Designing a minibinder against an iron-responsive transcriptional regulator

The target is an iron-responsive transcriptional regulator from Planctomycetaceae, or possibly one domain of it.

Target sequence: MISSTAKYALRAAVHLGSQHHDFVGRMEIAEATLVPVDYLLKVLNELVTARLVESRPGPGGGYRLTKSPDVMTALEVVRAVDAIPRITECPLGISEHEKLCPLHKLLDDASRLVEEAFHSATISDLIPGRKRSKTCDFPQKRPAS

Its site is a largely hydrophobic helical face, together with the start of the chain and nearby loops. A 64-residue binder lays two helices against it.

Starting binder: QPFSFEEQEERFEKMFQELDREFEKFKSGGGSASEIEAEREQKEEVESEAKEVVELFKELREFQ

Here is the predicted structure of the unmutated complex.
């Protein structure tokens, strides 16, 4: 079961990733993510401790990702605040034997696929907005700045 | 390779089909009722978690 803390951490990281060059205040993050402010502070502190988010006090301060959302994975964010469950033991103690039975091997493989899904998704992949909805390769232009 | 939400969902679905088949073999293998129930619970937990990942990714991409 994915914890509420992990879900909130991903929401915060995705929002910060969409603003990745700027510091974002906690109230703006809470409004954008619909995470309760007190809970958001807990989440942000855990991400700061894990060095995935940096904070700056004072006017113009707030929070931002420590690296590009193109290289920060969902797995890093989730592991910073929670552990991803993995089936490593049989309920009856069989999993510590020489080899996993076929059912337990498939259960372990399924757990590994969950972890791999988190690893394969960068924060950038999860940012809503300009996604290509089809196989059209003609890129959507943005105005030059 | 770019992340594909649809590809991840398909991988989980195939794995669930394999789990269903192996679980039916396990039940037919003469395990006790308590062993079968314990394995069912683990199978359901993993399947629930995988579905939760899929829903979470959909939610993140659409919520913002």
């Amino acid at each position: 079961m994915i914890s509420s803390t992990a879900k909130y951490a991903l929401r915060a990281a995705v929002h910060l990733g969409s603003q990745h060059h700027d510091f974002v205040g906690r109230m703006e993050i809470a409004e954008a993510t619909l995470v309760p402010v007190d809970y958001l502070l807990k989440v942000l502190n855990e991400l700061v401790t894990a060095r995935l988010v940096e904070s700056r006090p004072g006017p113009g301060g707030g929070y931002r990702l420590t690296k590009s959302p193109d290289v920060m994975t969902a797995l890093e964010v989730v592991r910073a605040v929670d552990a991803i469950p993995r089936i490593t033991e049989c309920p009856l103690g069989i999993s510590e034997h020489e080899k996993l039975c076929p059912l337990h091997k498939l259960l372990d493989d399924a757990s590994r696929l969950v972890e791999e899904a988190f690893h394969s998704a960068t924060i950038s992949d999860l940012i809503p907005g300009r996604k290509r909805s089809k196989t059209c390769d003609f890129p959507q232009k943005r105005p030059a700045s | 390779q770019p992340f594909s939400f649809e590809e991840q969902e398909e991988r989980f679905e195939k794995m669930f089909q394999e789990l269903d088949r192996e679980f039916e073999k396990f039940k037919s293998g003469g395990g006790s009722a308590s062993e079968i129930e314990a394995e069912r619970e683990q199978k359901e937990e993993v399947e629930s978690e995988a579905k939760e990942v899929v829903e979470l990714f959909k939610e993140l991409r659409e919520f913002q």

All structures and changes in binding here are computed, not measured. Each round mutates the baseline, the best binder so far, and is judged against it. Mutations come in pairs, so explanations are inferences.

What do Val46→Ile and Glu49→Thr, both in the binder's second helix, do? The predicted effect is positive, and both enter the baseline. The longer Ile46 keeps valine's contact with target Ala110 and also reaches Leu107. Thr49 gives up glutamate's packing on target Val114, but touches Ile87 and hydrogen-bonds to the Met1 backbone. Fuller packing and one less charge against a nonpolar surface could both help.

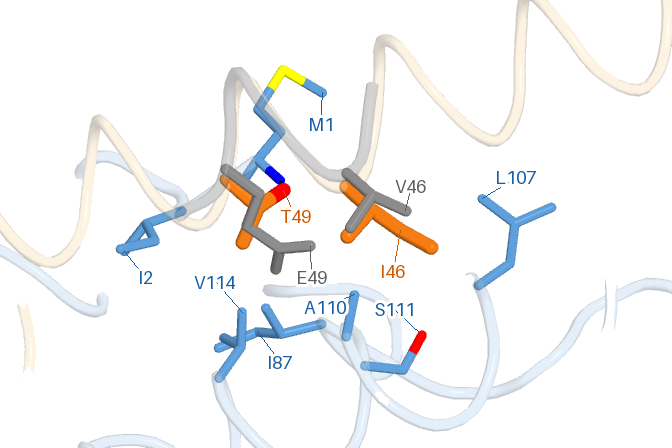
Glu49→Thr and Val46→Ile near target Met1, Ile87, Leu107, Ala110 and Val114, with old side chains gray, new ones orange and target residues blue. The close-ups each come from a single predicted structure, whose polar contacts are dashed; some don't hold up in repeat predictions, and the text doesn't count them.

How do Glu39→Thr and Ile46→Asn fare in the same helix? Their predicted effect is negative. Thr39 still touches target Leu103 but lacks glutamate's hydrogen bond to His104. Asn46 trades packing on target Leu107 and Ala110 for a hydrogen bond to the Leu107 backbone, probably a poor exchange on such an oily surface.

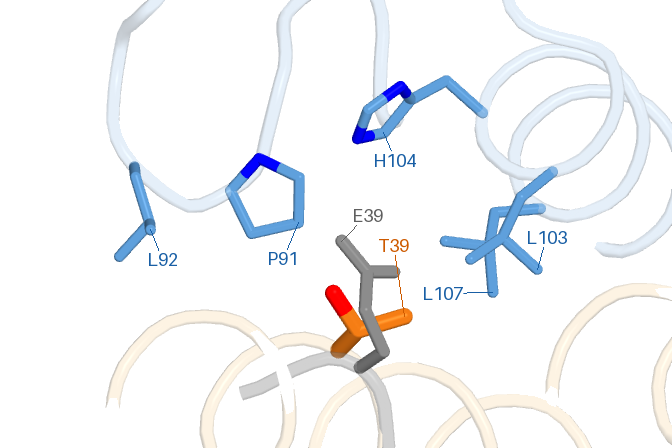
Glu39→Thr beside target Leu103 and His104.

What about Arg11→Ile in the first helix with Glu59→Leu in the second? The predicted effect is strongly negative. In the baseline, binder Arg11 only grazes target Leu113, while Glu59 forms a salt bridge with the target's own Arg11. Leucine cannot pair with that charge, but the variant cannot be placed reliably on the target, so its contacts are unknown.

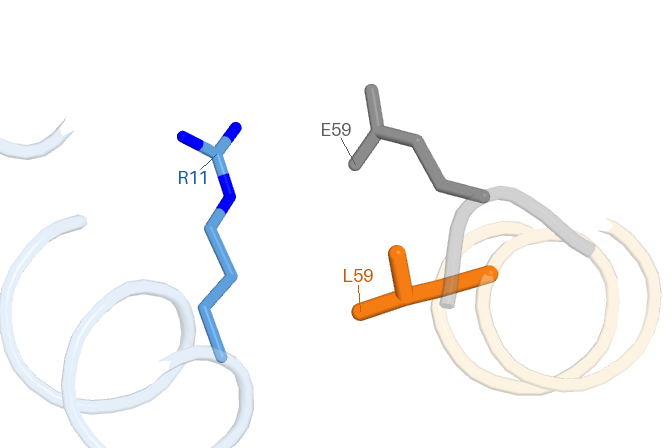
Glu59→Leu, overlaid on the baseline's pose, with target Arg11.

What follows from Phe12→Tyr and Glu18→Trp in the first helix? A large negative effect is predicted. Tyr12 lies against target Leu113 and Val114 as phenylalanine did, and Trp18 keeps glutamate's contact with Leu106. Binder Glu22 slips off target Leu103, but the contacts hardly explain so large a drop. A hydroxyl in a nonpolar patch is one possible cost.

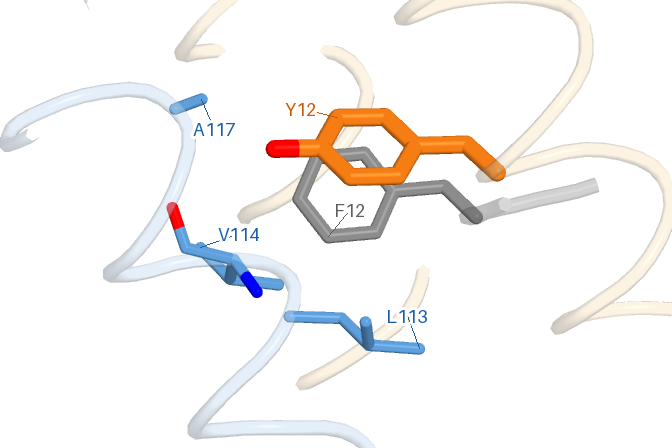
Phe12→Tyr with target Leu113, Val114 and Ala117.

Where do Phe23→Met and Glu52→Ala, one in each helix, lead? The predicted effect is negative. Met23 takes over the ring's contact with target Leu103. Ala52 still touches target Ile2, but loses glutamate's packing on Met1 and its hydrogen bond to the Ile2 backbone, which may loosen the hold on the start of the target chain.

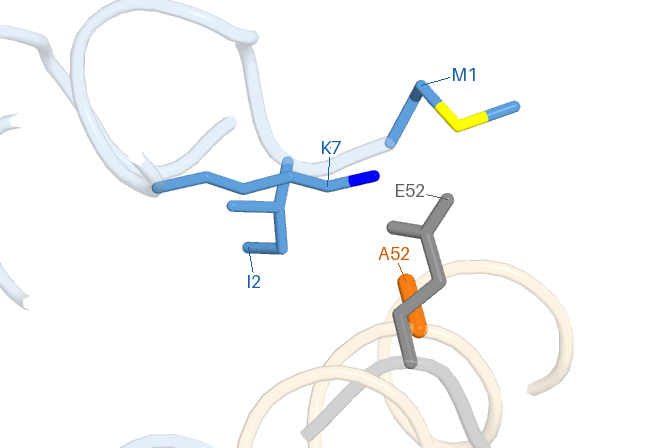
Glu52→Ala near target Met1, Ile2 and Lys7.

How does the second helix take Glu55→Gln and Phe57→Met? The predicted effect is positive, and both are carried forward. Position 55 has no lasting target contact before or after. Met57 keeps target Ala117 and Leu126 while letting go of Phe118 and Ala121. Binder Phe12 now reaches target Ala117, and Ile46 shifts from target Leu107 to Ser111. Flexible methionine may let the helices settle better, though removing a charge at 55 could also matter.

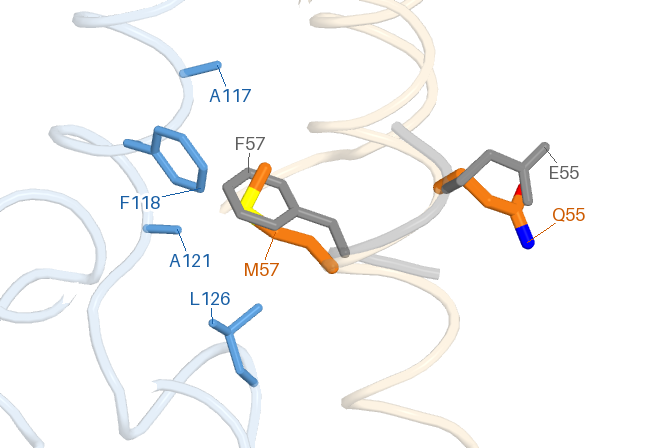
Phe57→Met and Glu55→Gln, with target Ala117, Phe118, Ala121 and Leu126.

What happens with Thr49→Phe in the second helix and Phe63→Ala in the tail? The prediction is for a negative effect. Phe49 spreads over target Met1, Ile2, Ile84, Pro85 and Val114, but cannot make threonine's hydrogen bond to the Met1 backbone. Ala63 abandons target Thr33 and Leu34 and just brushes Pro128. The broader packing at 49 apparently fails to repay what the pair gives up.

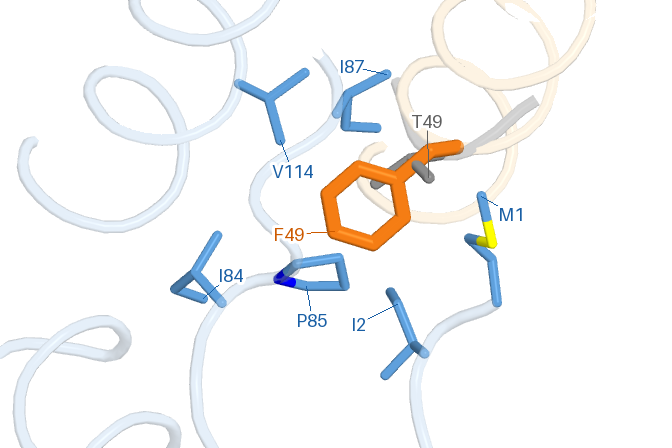
Thr49→Phe among target Met1, Ile2, Ile84, Pro85 and Val114.

And Glu18→Leu in the first helix with Leu56→Gly in the second? Here the predicted effect is negative. Leu18 preserves the contact with target Leu106. Leu56 rested on target Lys7 and Leu10, whereas glycine holds neither, and binder Glu52 loses its salt bridge to Lys7. Glycine also tends to destabilize helices, making it the likelier cause.

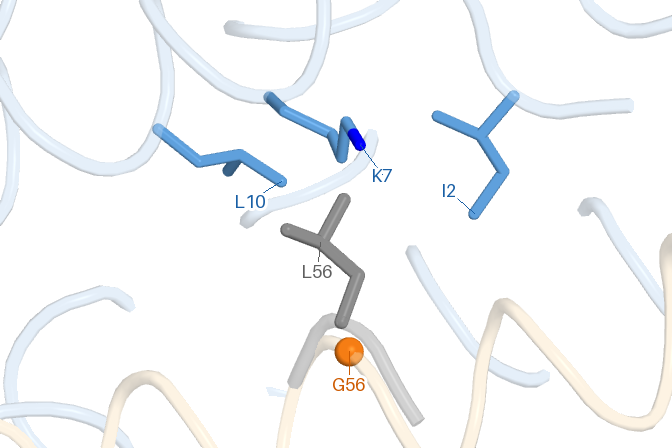
Leu56→Gly near target Ile2, Lys7 and Leu10.

What comes of Glu18→Phe and Glu52→Ile, one in each helix? Their predicted effect is strongly negative, and no dependable pose emerges. In the baseline, Glu18 touches target Leu106, and Glu52 both hydrogen-bonds to the Ile2 backbone and pairs with Lys7. Isoleucine's side chain can form neither polar link, a plausible cost, although the ring at 18 may share the blame.

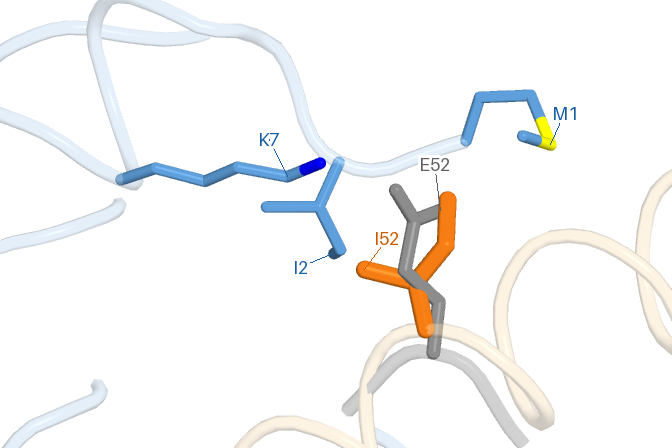
Glu52→Ile, overlaid on the baseline's pose, with target Met1, Ile2 and Lys7.

How do Phe3→Trp in the opening loop and Phe26→Tyr in the first helix compare? The effect is predicted to be negative. Trp3 keeps target Ser120, Ala121 and Asp125, and adds hydrogen bonds to Ser120 and the Ala117 backbone. Tyr26 stays on target Leu103. However, binder Met57 loses target Ala117 and Ile46 loses Ser111, so the bulkier rings may gain locally while disturbing the wider fit.

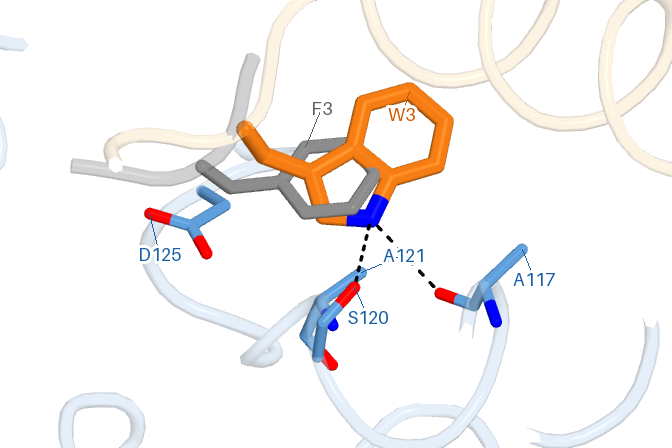
Phe3→Trp with target Ala117, Ser120, Ala121 and Asp125.

What do Glu22→Leu and Phe26→Leu do to the first helix's grip? They have a negative predicted effect. Leu22 meets the same target residues as glutamate, Pro102, Leu103 and Leu106, so its hydrophobicity brings no new partners. Leu26 scarcely reaches target Leu103, which phenylalanine covered, suggesting that the ring's length matters.

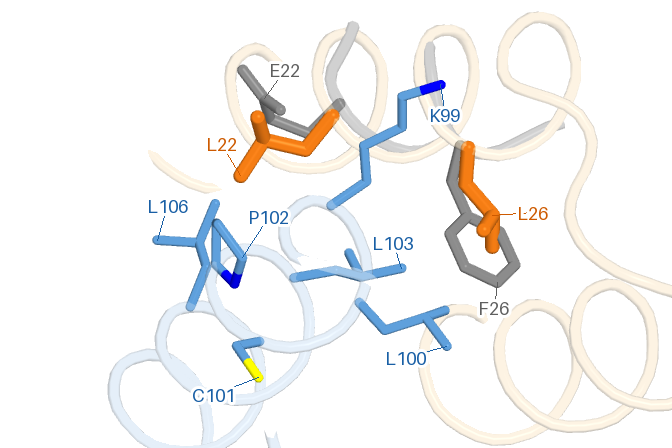
Glu22→Leu and Phe26→Leu near target Pro102, Leu103 and Leu106.

What is the result of Phe12→Trp and Phe23→His, also in the first helix? The predicted effect is strongly negative. Phe12 sat against target Leu113, Val114 and Ala117, and Phe23 against Leu103, but the variant's placement is too uncertain to read. Tryptophan may crowd the first patch, and histidine may be too polar for the second. With the earlier tyrosine, this hints that position 12 tolerates little beyond a plain phenyl ring.

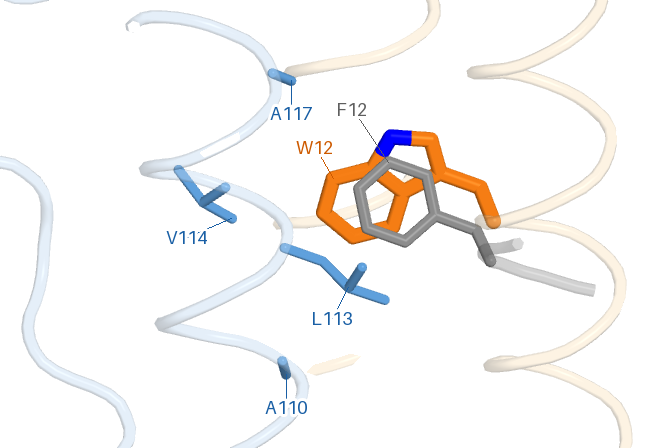
Phe12→Trp with target Ala110, Leu113, Val114 and Ala117.

How do Ser48→Gln and Val53→Leu work out in the second helix? The predicted effect comes out negative. Gln48 rests on target Met1, which serine only skimmed. Leu53 keeps target Phe118 but exchanges Ile2 for Val114, while binder Met57 leaves target Ala117 and Ile46 moves back to Leu107. The longer side chain at 53 may nudge the helix out of position.

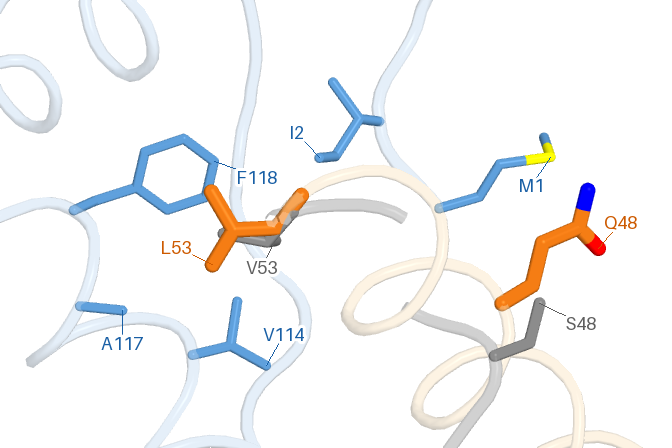
Val53→Leu and Ser48→Gln near target Met1, Ile2, Val114 and Phe118.

What about Gln42→Asn and Leu60→Ile along that helix? The predicted effect is about neutral, and the baseline stands. Position 42 touches the target only lightly either way. Ile60 keeps target Leu10 and swaps Arg11 and Leu126 for Val14, suggesting that this patch accepts either branched hydrophobic shape.

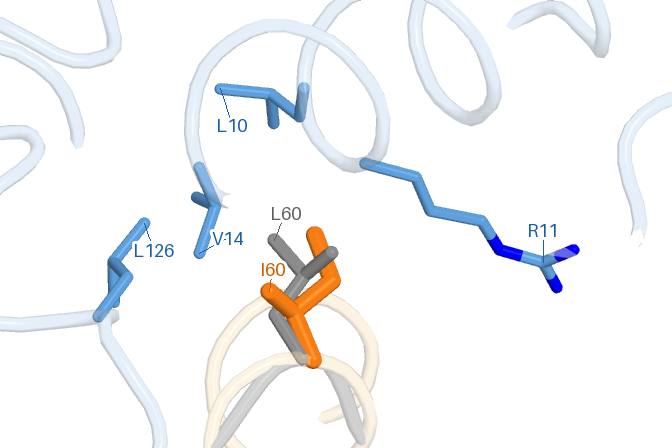
Leu60→Ile with target Leu10, Arg11, Val14 and Leu126.

What follows from Met15→Val in the first helix and Glu52→Lys in the second? The predicted effect is negative, and large. The shorter Val15 keeps target Ala110 and Leu113 but misses Leu106 and Asp109. Lys52 loses the Ile2 backbone hydrogen bond and the Lys7 salt bridge, putting a positive charge near the target's own. Binder Phe12 and Met57 also leave target Ala117, so the disruption seems to spread.

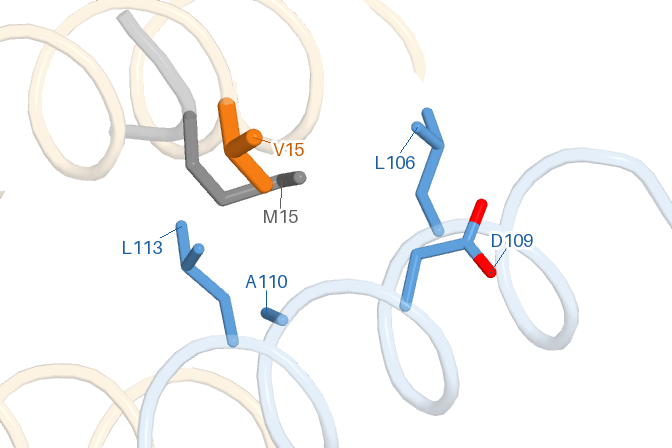
Met15→Val with target Leu106, Asp109, Ala110 and Leu113.

How do Glu18→Lys in the first helix and Gln64→Met at the tail's tip fare? The predicted effect is roughly neutral, so neither is kept. Lys18 lies on target Leu106 as glutamate did. Where glutamine merely brushed target Pro128, Met64 packs against it and against Arg11, Val14 and His15. Contacts made by a chain end may be worth little if it has to give up its mobility.

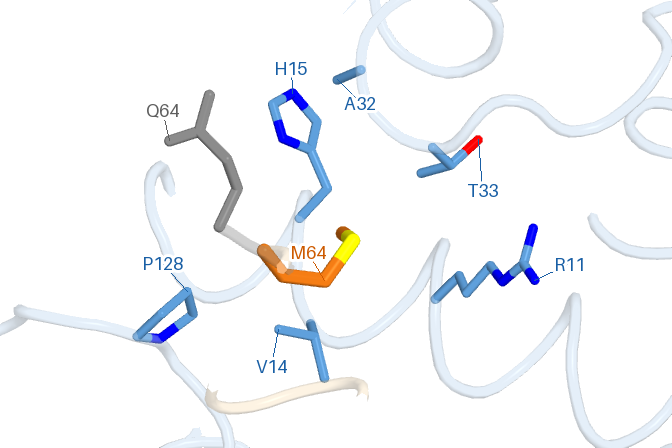
Gln64→Met near target Arg11, Val14, His15 and Pro128.

What happens when Glu18→Lys is paired with Phe63→Ala? The predicted effect is positive, and both join the baseline. Lys18 retains target Leu106, while Ala63 releases Thr33 and Leu34 and lightly touches Pro128. These contacts do not explain the gain. Lysine may improve the charge balance of a very acidic binder, but neither mutation is tried alone. The result does suggest that Thr49→Phe was the burden when Phe63→Ala appeared before.

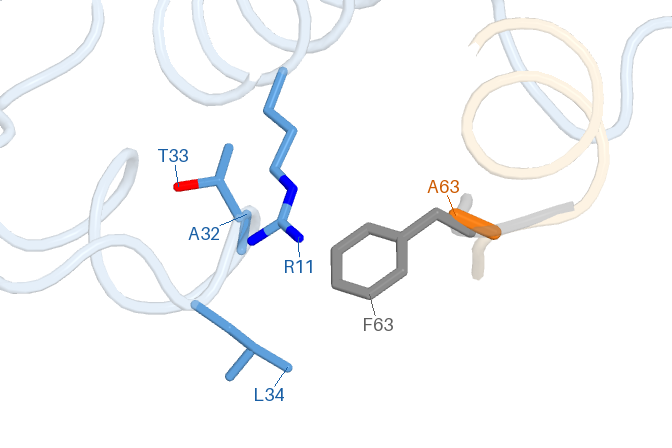
Phe63→Ala near target Arg11, Ala32, Thr33 and Leu34.

This is the best design overall, carrying Glu18→Lys, Val46→Ile, Glu49→Thr, Glu55→Gln, Phe57→Met and Phe63→Ala. It is predicted to bind far better than the start, with a confidently modelled interface.

Final binder: QPFSFEEQEERFEKMFQKLDREFEKFKSGGGSASEIEAEREQKEEIESTAKEVVQLMKELREAQ

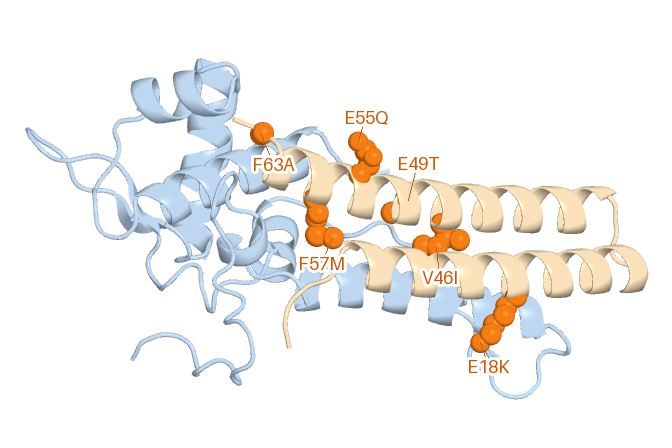
The final complex, with the target pale blue, the binder pale orange and side chains that differ from the start as orange spheres.

For this target, the predictions favor closely fitted hydrophobic side chains along the helical face: binder Phe12 and Met15 around target Leu113, Phe23 and Phe26 on Leu103, Ile46 on Ala110, Val53 on Phe118 and Met57 on Leu126. Binder Phe3 covers target Ala121, while Leu56 and a leucine or isoleucine at 60 cover Leu10.

They also favor keeping the polar anchors: binder Thr49 and Glu52 on the target's first backbone positions, Glu52 paired with Lys7, and Glu39 bonded to His104. Every variant replacing Glu52 is predicted to do worse. With the caution that all mutations came in pairs, the predictions argue against larger rings at binder positions 3 and 12, hydrophobic residues at 18, shorter side chains at 15, 26 and 56, extra bulk at 49 and 53, and removing the charges at 11 and 59 together. Added contacts alone, especially in the tail, do not assure better predicted binding.